A tyrosine on a loop near the target's C-terminus sits beside a helical face rich in phenylalanine and leucine, and together they form the site considered here. The target is the excreted virulence factor EspC (type VII ESX, diderm) from Glycomyces, or possibly one domain of it.

Target sequence: MGGRKIDTEEMRDVADNAVSVVVDLYYDLVNDTADAGLVRDEAFSDANGSVHSFGSSWDQCFKLFYNCLYETSAASEAYQKALKKVADDAEDDEAMFESSFDEARDDELGSDYTTVEDQVKDQGIDPQTDDAYDLEEAPNPYEDELS

Starting design, a 68-residue helical minibinder: DSFFSRRFARELKEIVDSVIEDNDPELLEALEDFLEFALRVITKVFGDDLEDLIDEIEDLIDELRRHR

This is the structural model for those sequences.
């Protein structure tokens, strides 16, 4: 008991009480960002409802920001779940944590989601160039499914 | 994320330059509000890990304020 760095109950407590605060914050920021995107799209339209001349650049810039935040939020949830899994299995193996994290992250992102890094890689885009790129927007948890 | 840190400020600068050229007070205010929001999010989520990006966004906000 004495002299141990951390036990499984303390590790689980960190995941549930400290890491969960970060996870909740990031989830709220994703939702706030999605809402800000909808409001800013309206603000950047002219009085006739036509998209301003920079509307395409805005659309890509917003998707880049939102998708990266979505991916970061998914990673925070994956970190929490991997930490809890290590605690539940009483394992302290860095490789086991990393595999658990990778699996949980893929689950949180969803099987149909392609990351920003993979999308730009598939398009052959070099970050140092001005080449145009096209991003698919990450899921919006408040978006209506009706079309 | 490395694509984000390298391209986001550059993409924002193109938009900032376009909005400044248009010199529309409502667009200037809307863009500044968004950049301030994005700065808060990036600071909370990434902190010092993206200090260069944070500095670049702060510079863009200052530029917008000079044209309002």
């Amino acid at each position: 008991m004495g002299g141990r760095k951390i036990d499984t109950e303390e590790m689980r407590d960190v995941a549930d009480n400290a890491v969960s605060v970060v996870v909740d914050l990031y989830y709220d920021l994703v939702n706030d960002t999605a809402d800000a995107g909808l409001v800013r799209d309206e603000a950047f339209s002219d009085a006739n409802g036509s998209v301003h001349s920079f509307g395409s650049s805005w659309d890509q810039c917003f998707k880049l920001f939102y998708n990266c935040l979505y991916e970061t939020s998914a990673a925070s949830e994956a970190y929490q779940k991997a930490l809890k899994k290590v605690a539940d299995d009483a394992e302290d193996d860095e490789a086991m944590f990393e595999s658990s994290f990778d699996e949980a992250r893929d689950d949180e992102l969803g099987s149909d989601y392609t990351t920003v890094e993979d999308q730009v890689k598939d398009q052959g885009i070099d970050p140092q160039t001005d080449d145009a790129y096209d991003l698919e927007e990450a899921p919006n948890p408040y978006e209506d499914e009706l079309s | 994320d490395s694509f984000f840190s390298r391209r986001f400020a550059r993409e924002l600068k193109e938009i900032v330059d376009s909005v400044i050229e248009d010199n529309d007070p409502e667009l200037l205010e809307a863009l500044e509000d968004f950049l301030e929001f994005a700065l808060r999010v990036i600071t909370k989520v990434f902190g010092d890990d993206l200090e260069d990006l944070i500095d670049e966004i702060e510079d863009l906000i200052d530029e917008l304020r000079r044209h309002r």

All complexes are modeled, and the binding outcomes drawn from them are predictions, not measurements. Mutations are in the binder, and the residues they contact are the target's. Each design is made from and compared with the best so far, called the working design.

The first design carries Phe8Asn/Lys44Phe. Phe8 lies against the target's Cys61, Leu64 and Phe65, while Lys44 grazes Tyr26 and Leu29. With both installed, the binder is predicted to be far inferior. No reliable pose emerges, perhaps because a small amide cannot cover that nonpolar patch.

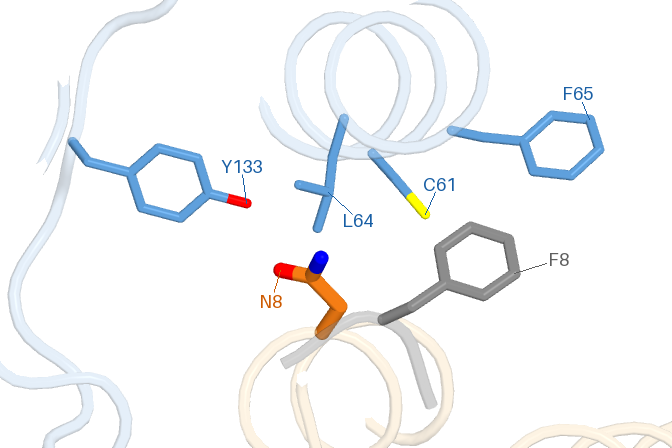
Phe8Asn on the earlier design's pose near target Cys61, Leu64 and Phe65, with the old side chain gray, the new one orange and the target's residues blue. Dashes in these pictures mark polar contacts in a single prediction; the discussion ignores those that don't recur across predictions.

Ser2Arg/Phe34Leu replaces a serine hydrogen-bonded to Glu117 and a ring touching Arg40, Trp58, Phe62 and Phe65. The modeled complex appears much less stable than the working design's. Its arrangement is uncertain, but leucine may underfill this aromatic pocket.

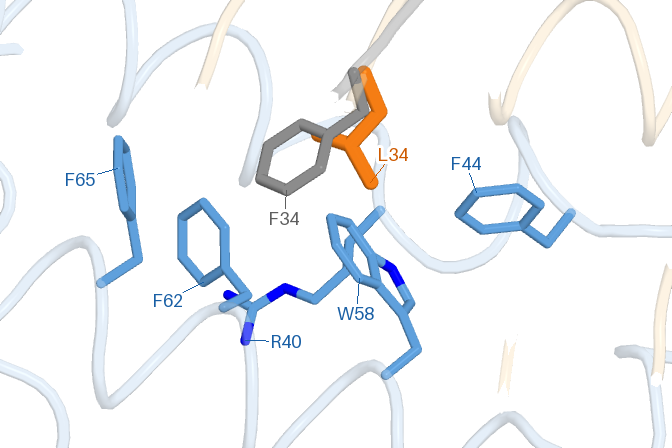
Phe34Leu with target Trp58, Phe62 and Phe65.

In Phe4Ile/Arg7His, the original Phe4 contacts Leu64, Phe65 and Cys68, and Arg7 rests on Pro127 and Tyr133 while hydrogen-bonding to the backbone of Thr129 and Asp131. The pair seems to hurt predicted binding severely. The binder cannot be placed with confidence; both replacements may lack the necessary reach.

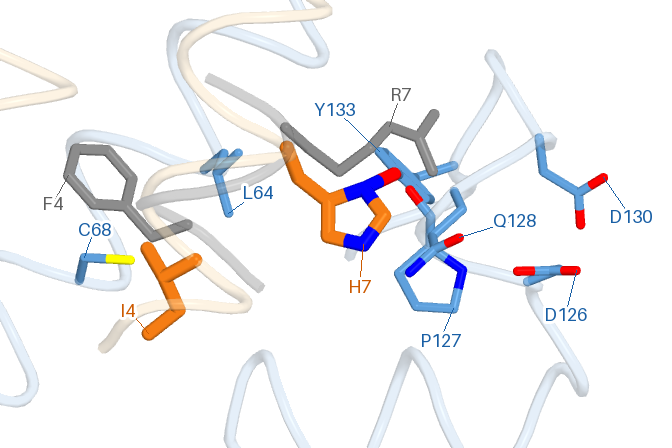
Arg7His and Phe4Ile with target Leu64, Pro127 and Tyr133.

Consider Leu27Glu/Phe46Tyr, where Leu27 meets the target's Phe44 and Phe54 and Phe46 brushes Thr72. It worsens computed binding greatly. There is no dependable pose to explain why.

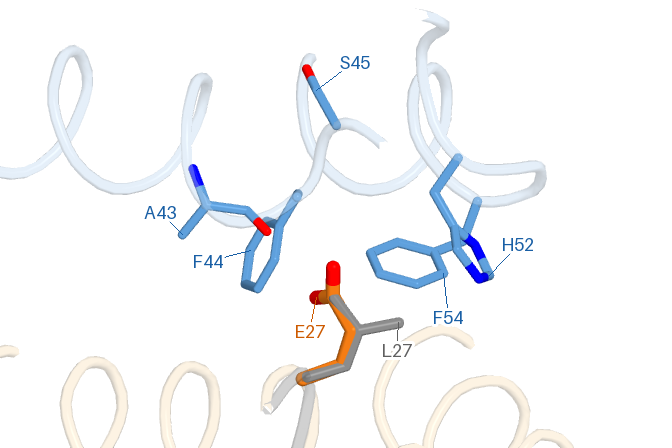
Leu27Glu on the earlier design's pose, near target Phe44 and Phe54.

Ser2Arg/Lys44Arg again changes the serine bonded to Glu117, along with the lysine skirting Tyr26 and Leu29. The binder is expected to prove inferior. Arg2 finds no lasting partner, Arg44 only skims Leu25, and the binder's Phe3 loses Leu64 and Ile125, suggesting a loosened N-terminus.

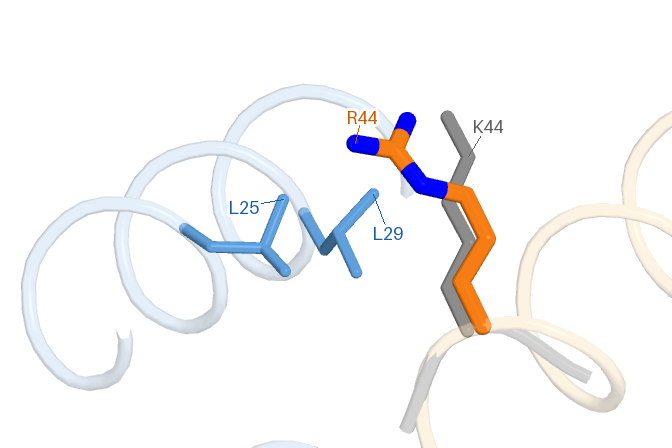
Lys44Arg with target Leu25 and Leu29.

Phe4Leu/Ala30Gln alters the ring on Leu64, Phe65 and Cys68 and an alanine against the target's Phe44. Carrying these, the complex appears less stable in the model. Leu4 no longer reaches Phe65, Gln30 shifts to Ala43, and the binder's Leu31 leaves Phe44. Thinner cover of these two rings is a plausible cause.

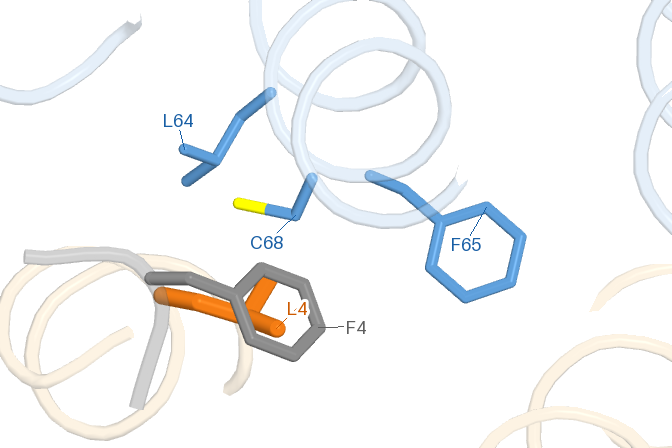
Phe4Leu with target Leu64, Phe65 and Cys68.

Arg7Asn/Ala30His changes the arginine bonded to Thr129 and Asp131 and the same alanine on Phe44. These mutations seem to harm predicted binding. His30 keeps Phe44 and adds a hydrogen bond to the Ala43 backbone, but Asn7 retains only Tyr133, and the binder's Arg10 loses its salt bridge to Asp130. The weakened hold on the target's loop probably outweighs the gain.

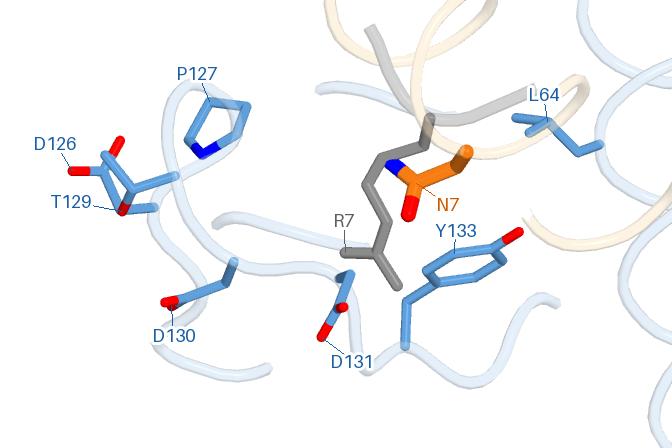
Arg7Asn with target Thr129, Asp131 and Tyr133.

Next is Glu11Gln/Ser18Glu. Glu11 touches Cys61 and hydrogen-bonds to Tyr133, and Ser18 sits on Phe54. The pair improves computed binding and enters the working design. Gln11 keeps its partners and adds hydrogen bonds to the side chain and backbone of Ser57, while Glu18 stays on Phe54. An amide can donate as well as accept hydrogen bonds, which may explain the gain, although neither mutation is tested alone.

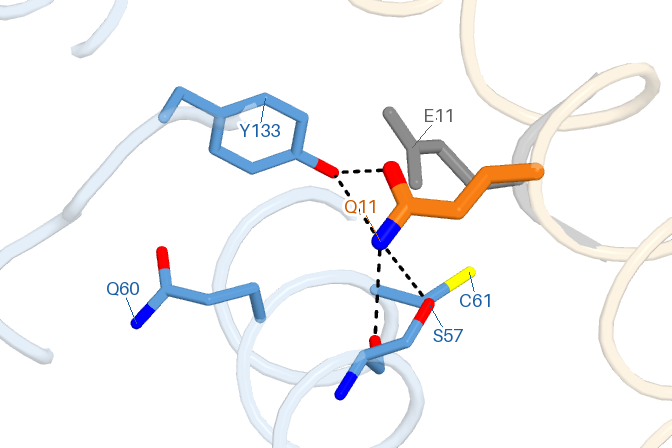
Glu11Gln with target Ser57, Cys61 and Tyr133.

In Phe3Trp/Glu18Lys, Phe3 starts among Leu64, Val116, Val120, Ile125, Pro127 and Tyr133, its backbone bonded to Glu117, and Glu18 on Phe54. The prediction is a far inferior binder. Lys18 still meets Phe54, but Trp3 keeps only Leu64, Val120 and Pro127, and the binder's Arg6 and Arg7 lose Pro127. The indole is probably too bulky for the pocket.

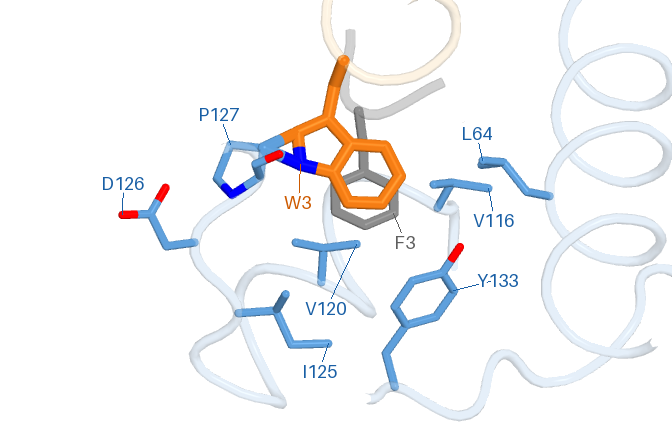
Phe3Trp with target Leu64, Val120 and Pro127.

Ile15Thr/Val45Phe replaces an isoleucine on Ser57, Trp58 and Cys61 and a valine nestled against Tyr26, Leu69 and Thr72. The modeled complex appears much less stable. No trustworthy pose results; threonine may cover too little, or phenylalanine may crowd its neighbors.

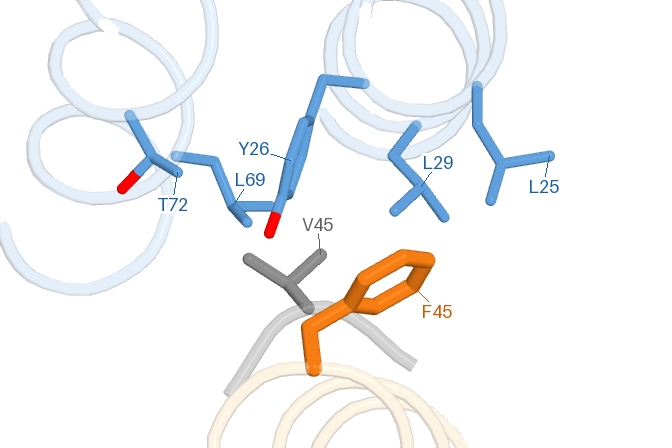
Val45Phe with target Tyr26, Leu69 and Thr72.

Glu18Gln/Phe37Tyr changes the glutamate on Phe54 and a ring lying over Asp32 and Thr33. It seems to matter little for predicted binding and is not retained. Gln18 remains on Phe54, and Tyr37 hydrogen-bonds to Thr33. The binder's Phe34 loses Phe62, possibly offsetting that bond.

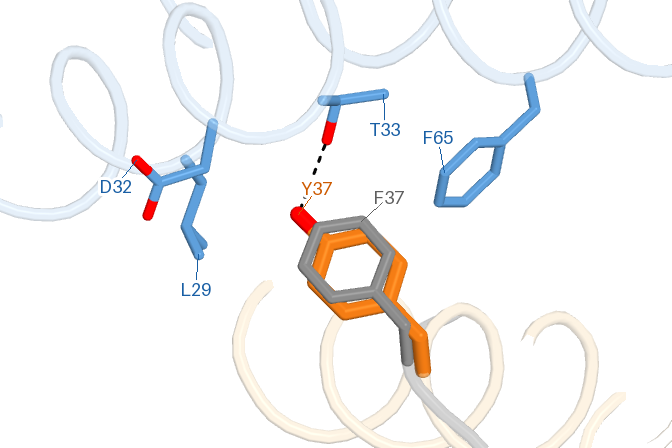
Phe37Tyr with target Asp32 and Thr33.

Now consider Val41Tyr/Val45Leu, with Val41 against Leu29, Phe65 and Leu69, and Val45 against Tyr26, Leu69 and Thr72. Computed binding worsens sharply. The model settles on no convincing pose, plausibly because larger side chains push the helices apart.

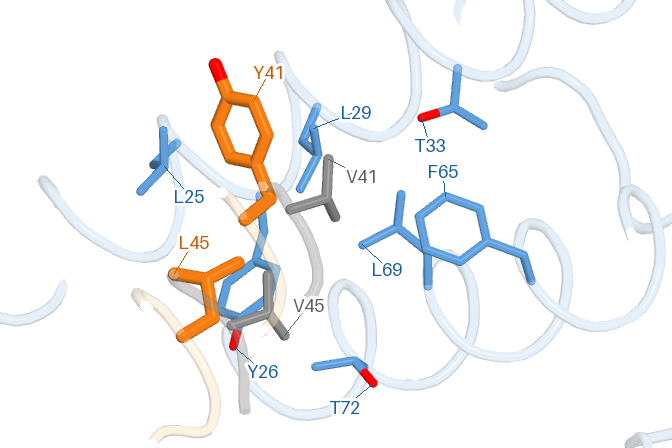
Val45Leu and Val41Tyr with target Tyr26, Leu29, Phe65 and Leu69.

Arg7Lys/Gln11His alters the arginine bonded to Thr129 and Asp131 and the glutamine bridging Ser57 and Tyr133. With these installed, the binder is expected to be far inferior. Lys7 makes only glancing contacts, and His11 keeps Cys61 and Tyr133 but loses Ser57. Positive charge alone apparently cannot replace arginine's several hydrogen-bond donors.

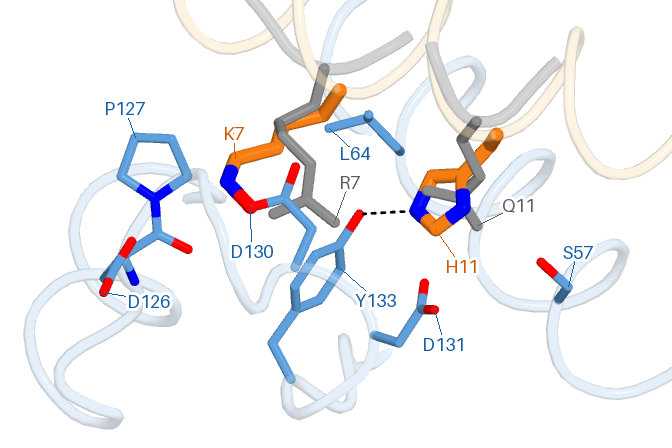
Arg7Lys and Gln11His with target Ser57, Asp131 and Tyr133.

In Phe37Tyr/Phe46Trp, the original rings lie over Asp32 and Thr33 and just within reach of Thr72, respectively. The complex appears more stable in the model, and this becomes the working design. Tyr37 bonds to both the side chain and backbone of Thr33, while Trp46 spreads over Cys68, Leu69 and Thr72 and hydrogen-bonds to the last. Because Tyr37 brought no net gain alongside Gln18, the larger indole may matter more, but that is an inference.

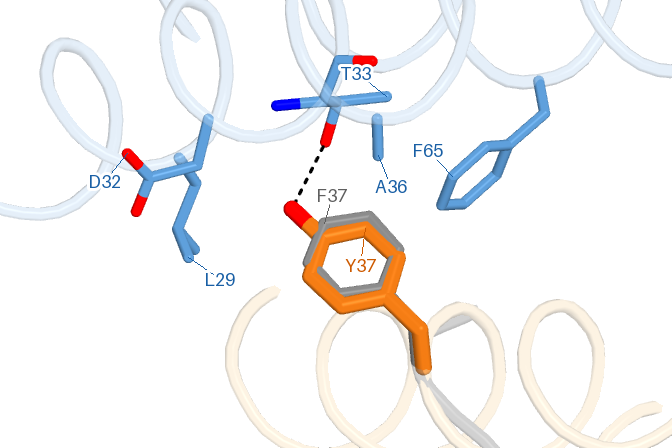
Phe37Tyr with target Asp32 and Thr33.

Arg7Glu/Tyr37Phe changes the residues hydrogen-bonded to Thr129 and Asp131 and to Thr33. The pair seems to hurt predicted binding. Glu7 lies on Leu64 and Tyr133, Phe37 returns to Asp32 and Thr33, and both sets of hydrogen bonds vanish. A carboxylate likely suits this aspartate-rich loop poorly.

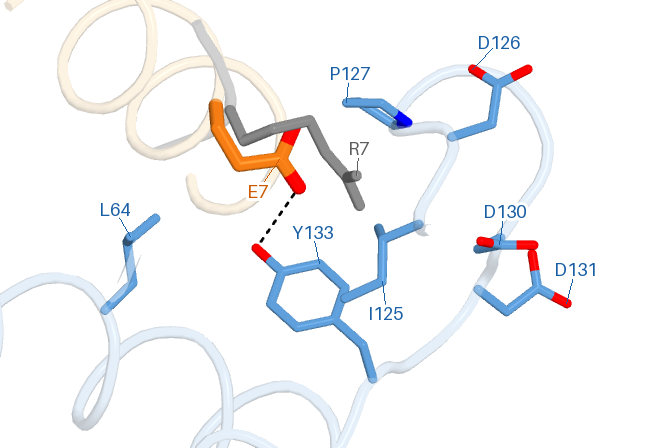
Arg7Glu with target Asp130, Asp131 and Tyr133.

Leu27Glu/Lys44Ile replaces a leucine now on the target's Phe44 and His52 and a lysine grazing Tyr26. It leaves computed binding about the same, so the working design stands. Glu27 keeps Phe44 and hydrogen-bonds to His52, and Ile44 meets Leu25. Both positions probably lie at a tolerant rim.

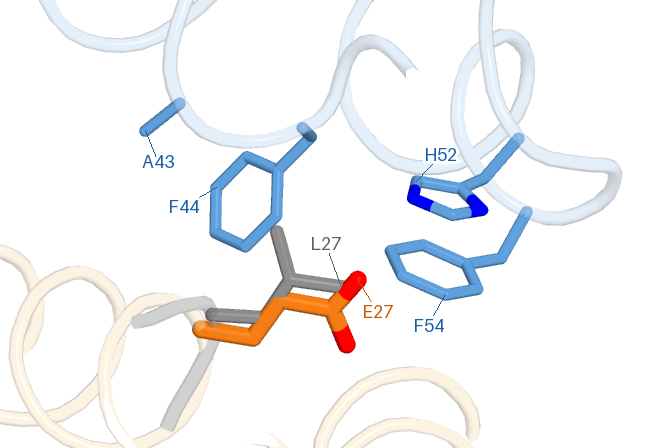
Leu27Glu with target Phe44 and His52.

Phe3His/Ile42Leu changes the ring in the pocket around Val120 and Ile125 and an isoleucine on Phe65. The binder is predicted to prove far inferior. Leu42 still touches Phe65, whereas His3 retains only Pro127. The smaller, polar imidazole seems a poor filler for a hydrophobic pocket.

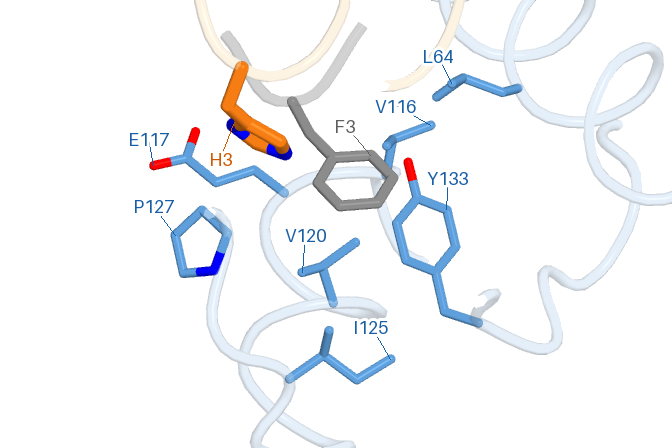
Phe3His with target Val120, Ile125 and Pro127.

Leu27Glu/His67Tyr alters the leucine on Phe44 and His52 and a third-helix histidine with no persistent target contact. Carrying both, the modeled complex appears more stable, and they join the working design. Glu27 rests on Phe44, and Tyr67 likewise has no steady partner on the target. The contacts do not explain the improvement.

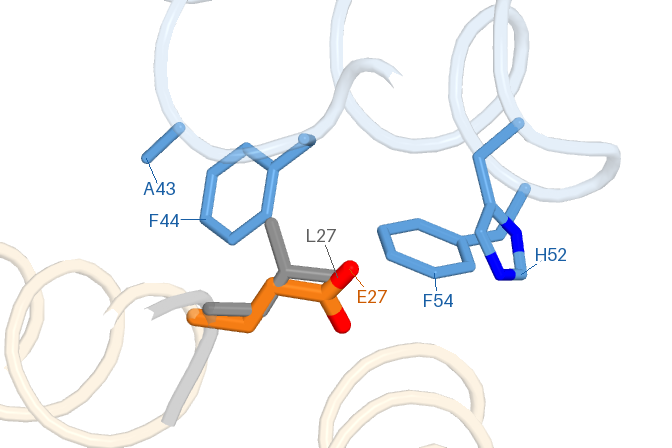
Leu27Glu with target Phe44 and His52.

In Leu31Arg/Val41Asp, Leu31 begins on the target's Phe44, and Val41 on Leu29, Phe65 and Leu69. The mutations seem to damage predicted binding badly. No reliable pose is found, consistent with the cost of burying charges against nonpolar side chains.

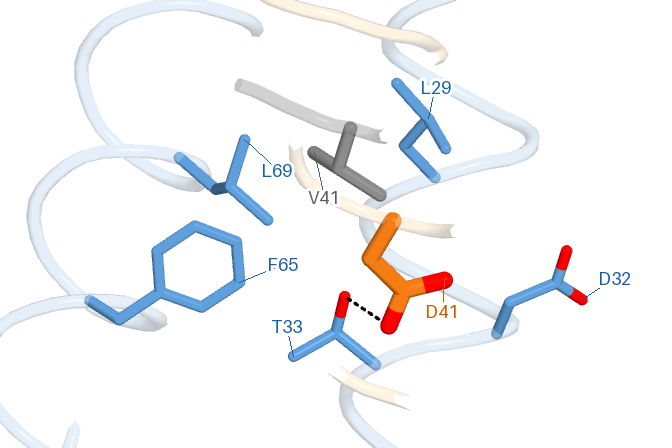
Val41Asp with target Leu29, Phe65 and Leu69.

The best design overall carries Glu11Gln/Ser18Glu/Leu27Glu/Phe37Tyr/Phe46Trp/His67Tyr. It is predicted to bind far better than the starting design, with a confidently modeled interface.

Final sequence: DSFFSRRFARQLKEIVDEVIEDNDPEELEALEDFLEYALRVITKVWGDDLEDLIDEIEDLIDELRRYR

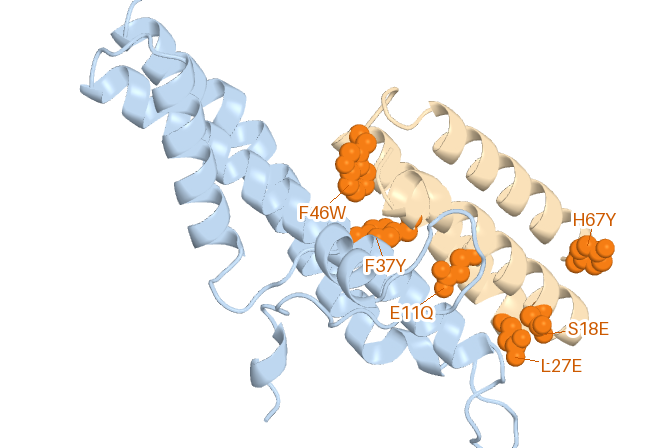
The final complex, with the target pale blue, the binder pale orange and the side chains that differ from the start as orange spheres.

The predictions favor a closely fitted hydrophobic core, though paired mutations leave individual contributions uncertain. On the binder, that means phenylalanine at position 3 for the pocket around the target's Val120 and Ile125, phenylalanines at 4, 8 and 34 around Phe65, isoleucine at 15 against Trp58, and compact valines at 41 and 45 beside Leu69. At the edges, they favor binder Arg7 and Arg10 bonding to the backbone of the target's acidic loop, Gln11 linking Ser57 and Tyr133, Tyr37 bonding to Thr33, and Trp46 covering Cys68, Leu69 and Thr72. Binder positions 18, 27 and 44 appear more permissive, although their results depend on the accompanying mutation. The models argue against shrinking the core rings, enlarging positions 3, 41 or 45, putting polar or charged groups into the core, and replacing Arg7, even with lysine.